A binder to the single-stranded DNA-binding protein of Flavobacterium has to recognize a surface built from β-strands, where nonpolar side chains lie among charged groups and exposed backbone. The chemical problem is to cover the nonpolar patches without stranding polar groups that would otherwise be bound to water.

Target sequence: MEIIGRLTADSTVKTIGENRQVLNFSIAMNDSYKPKDGEKKEVTTYVDCSFWRDAKRAQWLKKGAMVQLTGRIGLNAYIDREGNAVARLTFHVNEINILVFAKKEGQPIAVREGMNFVPDVSELPTEDLPF

Starting binder: GGSSRDRRRIYSAVLQTMRQVVIQLLDQVDDPNSPEARMLRRMLRPVDAMLRRVDNADDSDESSYALDEGIERLKRRFTRMLSRIFSFLRYRRQ

This is the structural model for those sequences.
Amino acid sequence: MEIIGRLTADSTVKTIGENRQVLNFSIAMNDSYKPKDGEKKEVTTYVDCSFWRDAKRAQWLKKGAMVQLTGRIGLNAYIDREGNAVARLTFHVNEINILVFAKKEGQPIAVREGMNFVPDVSELPTEDLPF
Amino acid sequence: GGSSRDRRRIYSAVLQTMRQVVIQLLDQVDDPNSPEARMLRRMLRPVDAMLRRVDNADDSDESSYALDEGIERLKRRFTRMLSRIFSFLRYRRQ
């Protein structure tokens, strides 16, 4: 299965245990349409991606880069720190093809915490429910 | 994990997210009579039915177990549907 989208923020690398790294990023899959009598509508689908094969790819995965991904779509859900139940589309990435690189060097906008759908095992065992 | 109440809240969030995605994708389909539009609309009934089951369930372990199986089946159906729909949308971009 293939999806195409743009990174919403710079990718991050998380170390899990001693030897495992996961590369996390989110993409926006934008589409638009115009109702007959209405303003143009933007429809954006956000997908939280994880890539386990090569964390060094993070150096090229910056906000605004356009990527084509192969892998498997899923759905993850959890209770966030504010007590809200949240569900998100996820994508387990097998291959990454960068179609358009980001032009700006590492300009820090913000690191998107909580966009990672890989459990944070360092604090609580209940970060994910059985989804 | 968590309590049966938290499990039901998680299930509701999953189902509402599925529903929102289906509606968003339906808005992108040009032909309301296309196979893609029919596939998307067929997903809404079981999602809404499961939402009612989640809303009406008590907090017993038996009710939670029954919901787990229904939710997992619906998630698999939903992800299969997305795989077909995203492949179609990609084809139309050519």

The binder meets this surface with helices 1 and 3. Nothing here is measured: the structures, and every effect on binding, come from a computational model's assessment of the interface. Each variant is made from the best design so far, the incumbent, and compared with it.

## Variant 1: T79Q

T79Q, in helix 3, underperforms the starting design in silico. The binder's Thr79 rests against the target's Ile73, whereas glutamine lies against Gly74 instead. A polar amide is probably poor compensation for the lost nonpolar contact.

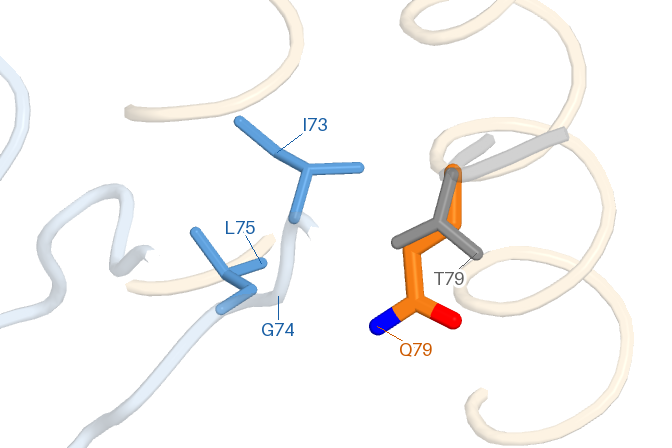
T79Q beside target Ile73, Gly74 and Leu75, with the old side chain gray, the new one orange and target residues blue. Here and below, any dashes link polar atoms that lie close in one sampled model; the discussion ignores those that don't recur across predictions.

## Variant 2: Y11F

Removing a hydroxyl from helix 1 with Y11F leaves computed performance about level. Neither ring holds a steady contact with the target. The pose shifts and the binder's Lys75 reaches the target's Leu75, but the incumbent stays.

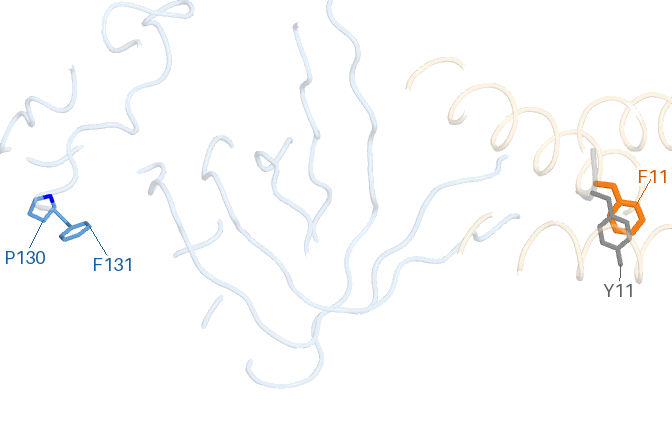
Y11F with target Pro130 and Phe131.

## Variant 3: V14W

V14W underperforms by a wide margin in silico. The binder's Val14, in helix 1, sits against the target's Leu75; with tryptophan, the model cannot place the binder confidently. The indole may be too bulky for the space.

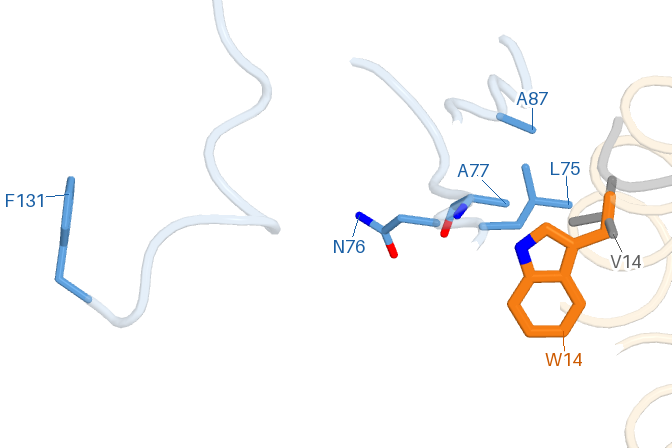
V14W with target Leu75, Asn76, Ala77, Ala87 and Phe131.

## Variant 4: F86L

The incumbent outperforms F86L in silico. From helix 3, Phe86 spans the target's Met1, Ile3, Met29 and Ile73, while the leucine variant has no reliable pose. At this stage the binder may depend on the broad ring to cover that nonpolar cluster.

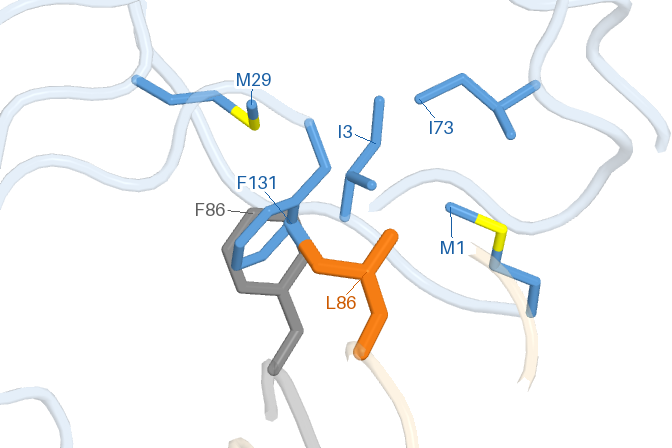
F86L amid target Met1, Ile3, Met29, Ile73 and Phe131.

## Variant 5: R9F, I10M and Q28M

Together, R9F, I10M and Q28M greatly underperform in silico. In the incumbent's helix 1, Arg9 hydrogen-bonds to the backbone of target Gly83, Ile10 lies against target Ala77, Tyr78 and Ile79, and Gln28 touches target Val43. Phenylalanine cannot donate that hydrogen bond, but the variant's placement is uncertain and no single mutation can be blamed.

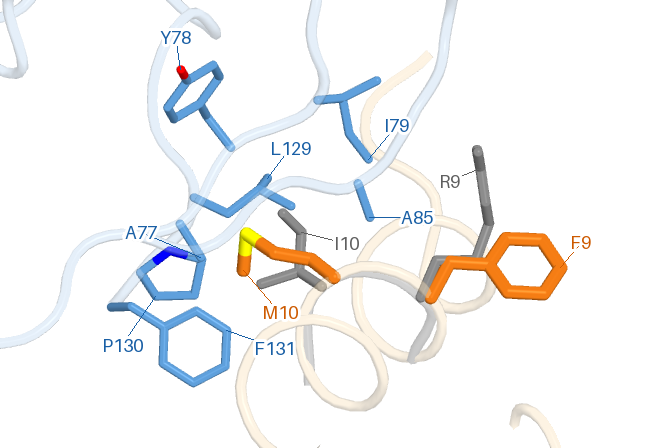
R9F and I10M, laid onto the earlier design's pose, near target Ala77, Tyr78, Ile79 and Ala85.

## Variant 6: T17I

In silico, the helix 1 mutation T17I underperforms. Isoleucine keeps threonine's contact with target Ala87 and adds Arg88, but the binder's Phe78 loses its hold on target Leu89. The larger β-branched side chain may gain one contact at the expense of a more useful one.

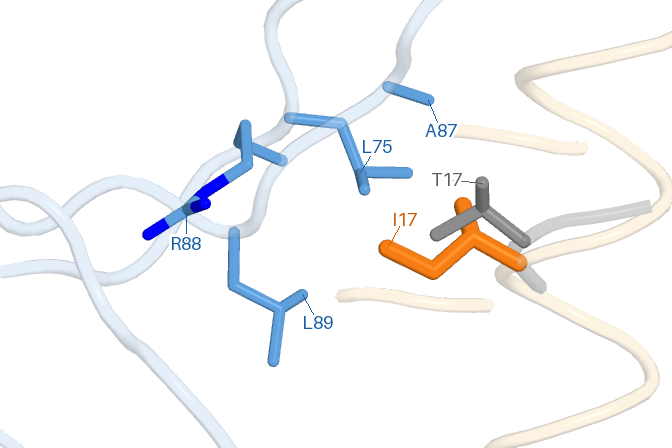
T17I with target Leu75, Ala87, Arg88 and Leu89.

## Variant 7: A13G

A13G markedly underperforms the incumbent in silico. The binder's Ala13 fits against the target's Ala85 and Val86, and with glycine no dependable pose emerges. Losing the methyl group removes packing surface and probably loosens helix 1 as well.

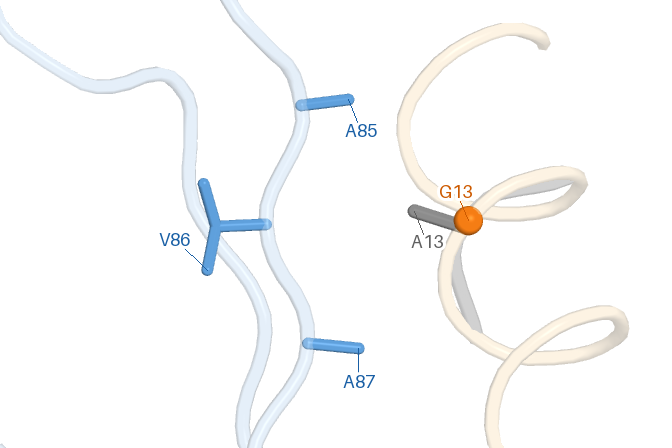
A13G, laid onto the earlier design's pose, with target Ala85, Val86 and Ala87.

## Variant 8: S83E

S83E outperforms the starting design in silico and becomes the incumbent. Ser83, in helix 3, only grazes the target's Met1 and Ile73, while the longer glutamate settles against Met1. No salt bridge appears, so the gain may come from its methylene groups or its greater helix propensity.

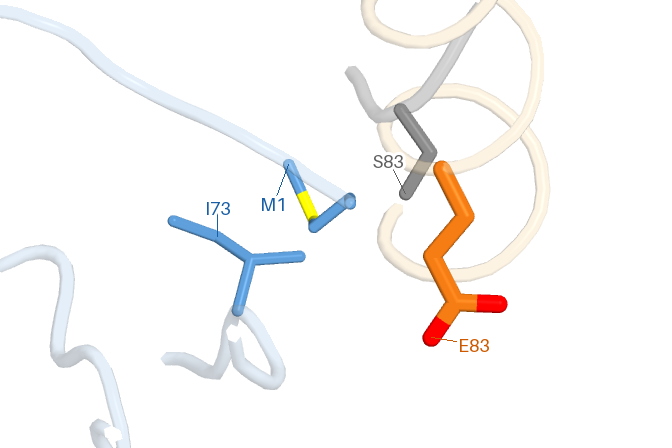
S83E beside target Met1 and Ile73.

## Variant 9: T79L

T79L outperforms the incumbent in silico and is carried forward. Leucine keeps threonine's contact with target Ile73 and extends to Gly74, plausibly because it offers reach without glutamine's polar tip. Elsewhere, the binder's Asp27 gains packing and a hydrogen bond with target Tyr33, and its Lys75 meets target Leu75.

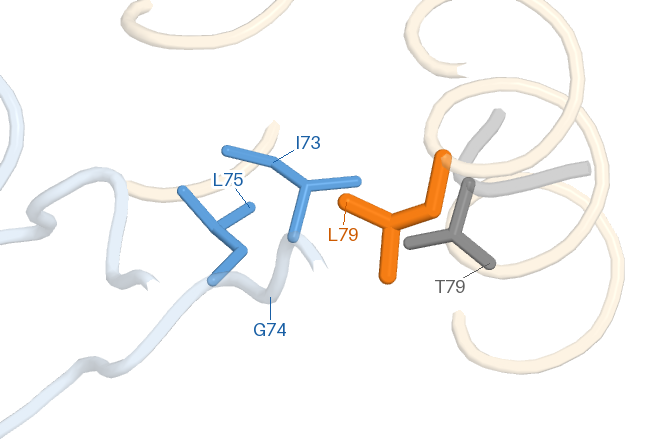
T79L beside target Ile73, Gly74 and Leu75.

## Variant 10: F86W

With F86W, performance in silico is essentially unchanged, so phenylalanine stays. Both rings cover the target's Met1 and Ile3, but tryptophan trades Met29 for Ile73. The cluster seems to accept a larger aromatic group without rewarding it.

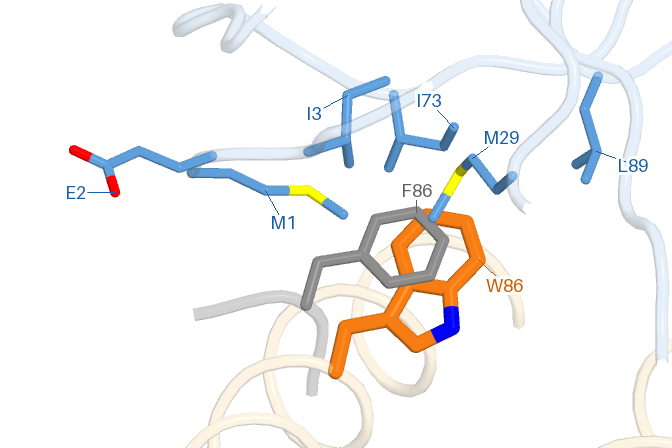
F86W with target Met1, Glu2, Ile3, Met29, Ile73 and Leu89.

## Variant 11: T17L, Q28F and Y65D

The combination of T17L, Q28F and Y65D strongly outperforms in silico, and all three mutations enter the incumbent. Where the binder's Thr17 touched only target Ala87, leucine also reaches Leu75, Arg88 and Leu89. Branching farther from the backbone may suit this spot better than isoleucine's shape does.

The binder's Gln28, by now touching only target Asp31, gives way to a phenylalanine spread across Asp31, Ser32, Tyr33, Lys41, Glu42 and Val43, with a backbone hydrogen bond to Tyr33. A flat ring can lie along the nonpolar parts of such polar residues. Binder position 65 has no steady contact before or after.

The pose also shifts. The binder's Asp27 exchanges its hydrogen bond to target Tyr33 for a backbone one to Lys41, its Asp30 and Phe78 gain contacts, and its Met18 and Gln24 lose theirs. The credit cannot be divided among the mutations.

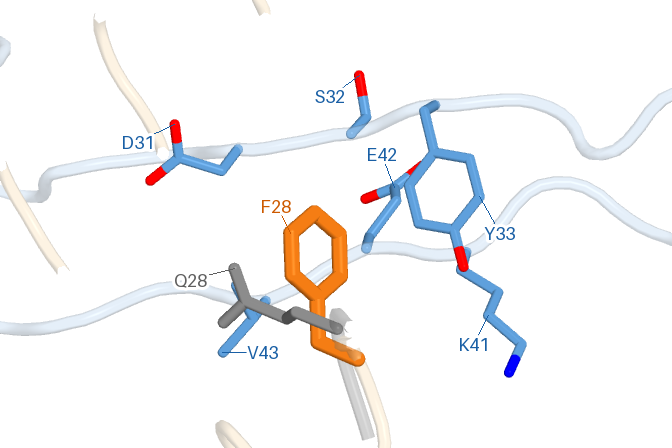
Q28F, with the old binder laid onto the new pose, among target Asp31, Ser32, Tyr33, Lys41, Glu42 and Val43.

## Variant 12: V14S

V14S performs much like the incumbent in silico and is not adopted. Valine packs against target Leu75, whereas serine merely brushes Leu75, Ala77 and Ala87. The binder's Met18 regains contact with Leu75 and may compensate, which would help explain why shrinking this side chain is tolerated.

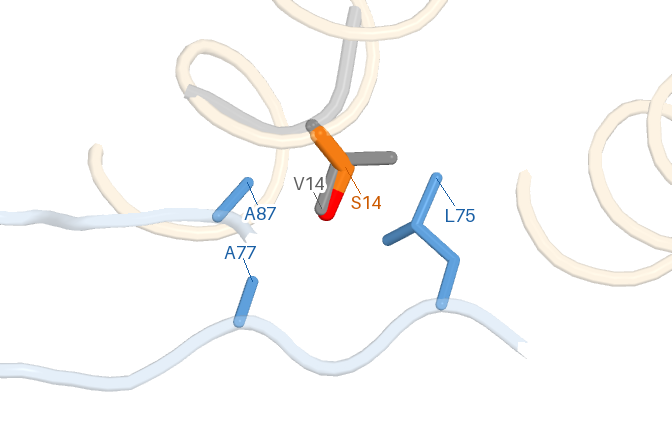
V14S with target Leu75, Ala77 and Ala87.

## Variant 13: F28L, L79Y and F86L

Introducing F28L, L79Y and F86L together gives roughly a tie in silico, and the incumbent remains. The binder's Leu28 gives up target Tyr33 and Glu42, and its Leu86 keeps Met29 but loses Met1 and Thr45. Its Tyr79 retains target Ile73 and Gly74 while adding packing and a hydrogen bond to the backbone of Leu75. Gains there, or in the other contacts that rearrange, may offset the losses, so leucine at 86 is not shown to be harmless on its own.

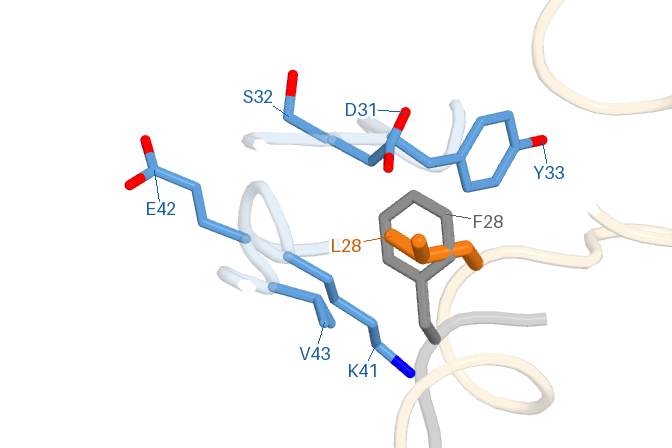
F28L with target Asp31, Ser32, Tyr33, Lys41, Glu42 and Val43.

## Variant 14: V21I

V21I, in helix 1, neither outperforms nor underperforms appreciably in silico, and valine is kept. Isoleucine turns a glancing contact with target Leu89 into real packing, but the binder's Leu17 and Phe78 both lose that residue. Contact seems to be redistributed rather than added.

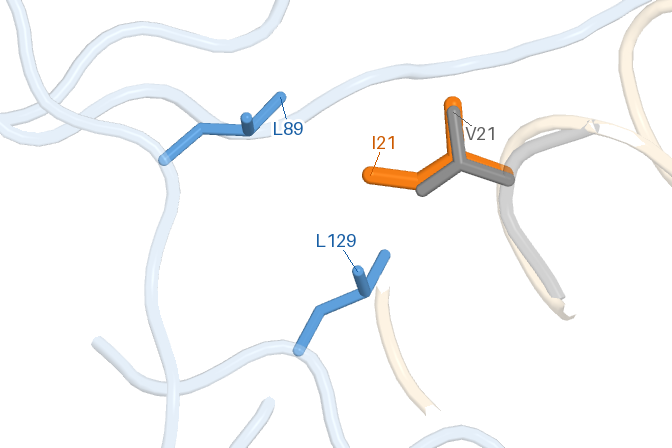
V21I with target Leu89 and Leu129.

## Variant 15: A13S

Computed performance holds steady with A13S, which is not retained. Serine keeps alanine's packing on target Ala85, loses Val86, and hydrogen-bonds to the backbone of Ala85 and Ala87. Those bonds may just repay the cost of taking a hydroxyl out of water.

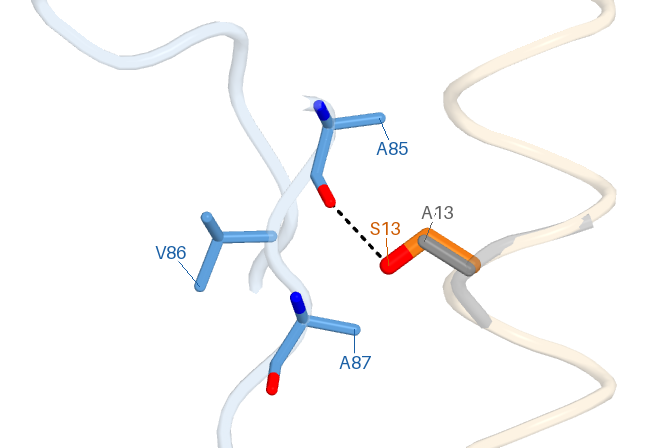
A13S with target Ala85, Val86 and Ala87.

## Variant 16: D6W

D6W is on a par with the incumbent in silico and is set aside. Aspartate and tryptophan, near the start of helix 1, both touch only the target's Ile79, so the extra surface apparently finds little use.

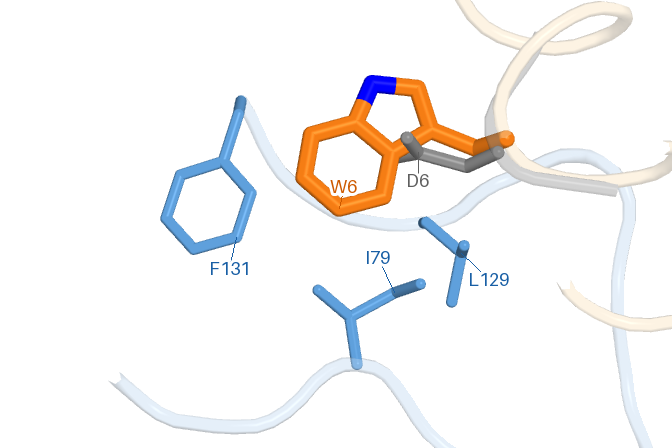
D6W with target Ile79, Leu129 and Phe131.

## What the target asks of a binder

The best design overall is variant 11, carrying T17L, Q28F, Y65D, T79L and S83E. It far outperforms the start in silico, with a confidently predicted interface.

Final binder: GGSSRDRRRIYSAVLQLMRQVVIQLLDFVDDPNSPEARMLRRMLRPVDAMLRRVDNADDSDESSDALDEGIERLKRRFLRMLERIFSFLRYRRQ

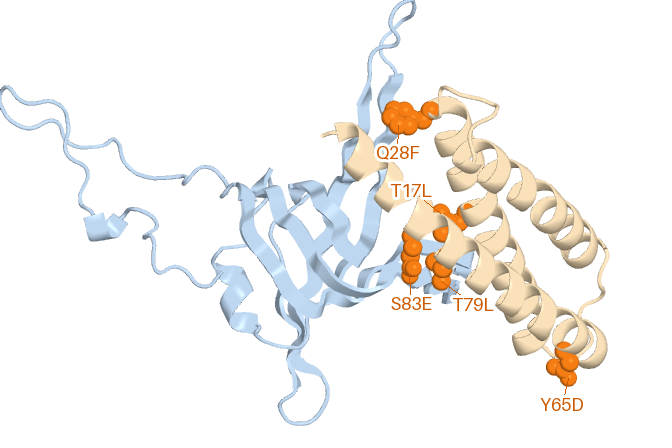
The final complex, with the target pale blue, the binder pale orange and side chains that differ from the start as orange spheres.

On binder helix 1, the predictions favor a small side chain at 13, alanine or serine, against the target's Ala85 strand, and a compact one at 14 beside Leu75. Leu17 and Phe28, favored as part of one combination, cover the target's Leu75–Leu89 patch and the surface around Tyr33. The best design also keeps Arg9 bonded to the backbone of target Gly83, and Ile10 against target Tyr78 and Ile79.

On helix 3, the predictions favor leucine at 79 over target Ile73 and Gly74, glutamate at 83 against Met1, and an aromatic ring at 86 on the cluster around Met1. The binder's Phe78 and Leu82 share target Leu89, while its Arg90 and Arg93 bond to the backbone of target Glu2 and Asn30, with Arg93 also forming a salt bridge to Asp31.

The computed outcomes argue against glycine at binder position 13, tryptophan at 14, isoleucine at 17, glutamine at 79 and an uncompensated leucine at 86. Added bulk appears useful where it covers fresh target surface, and of little value where it only displaces a neighbor.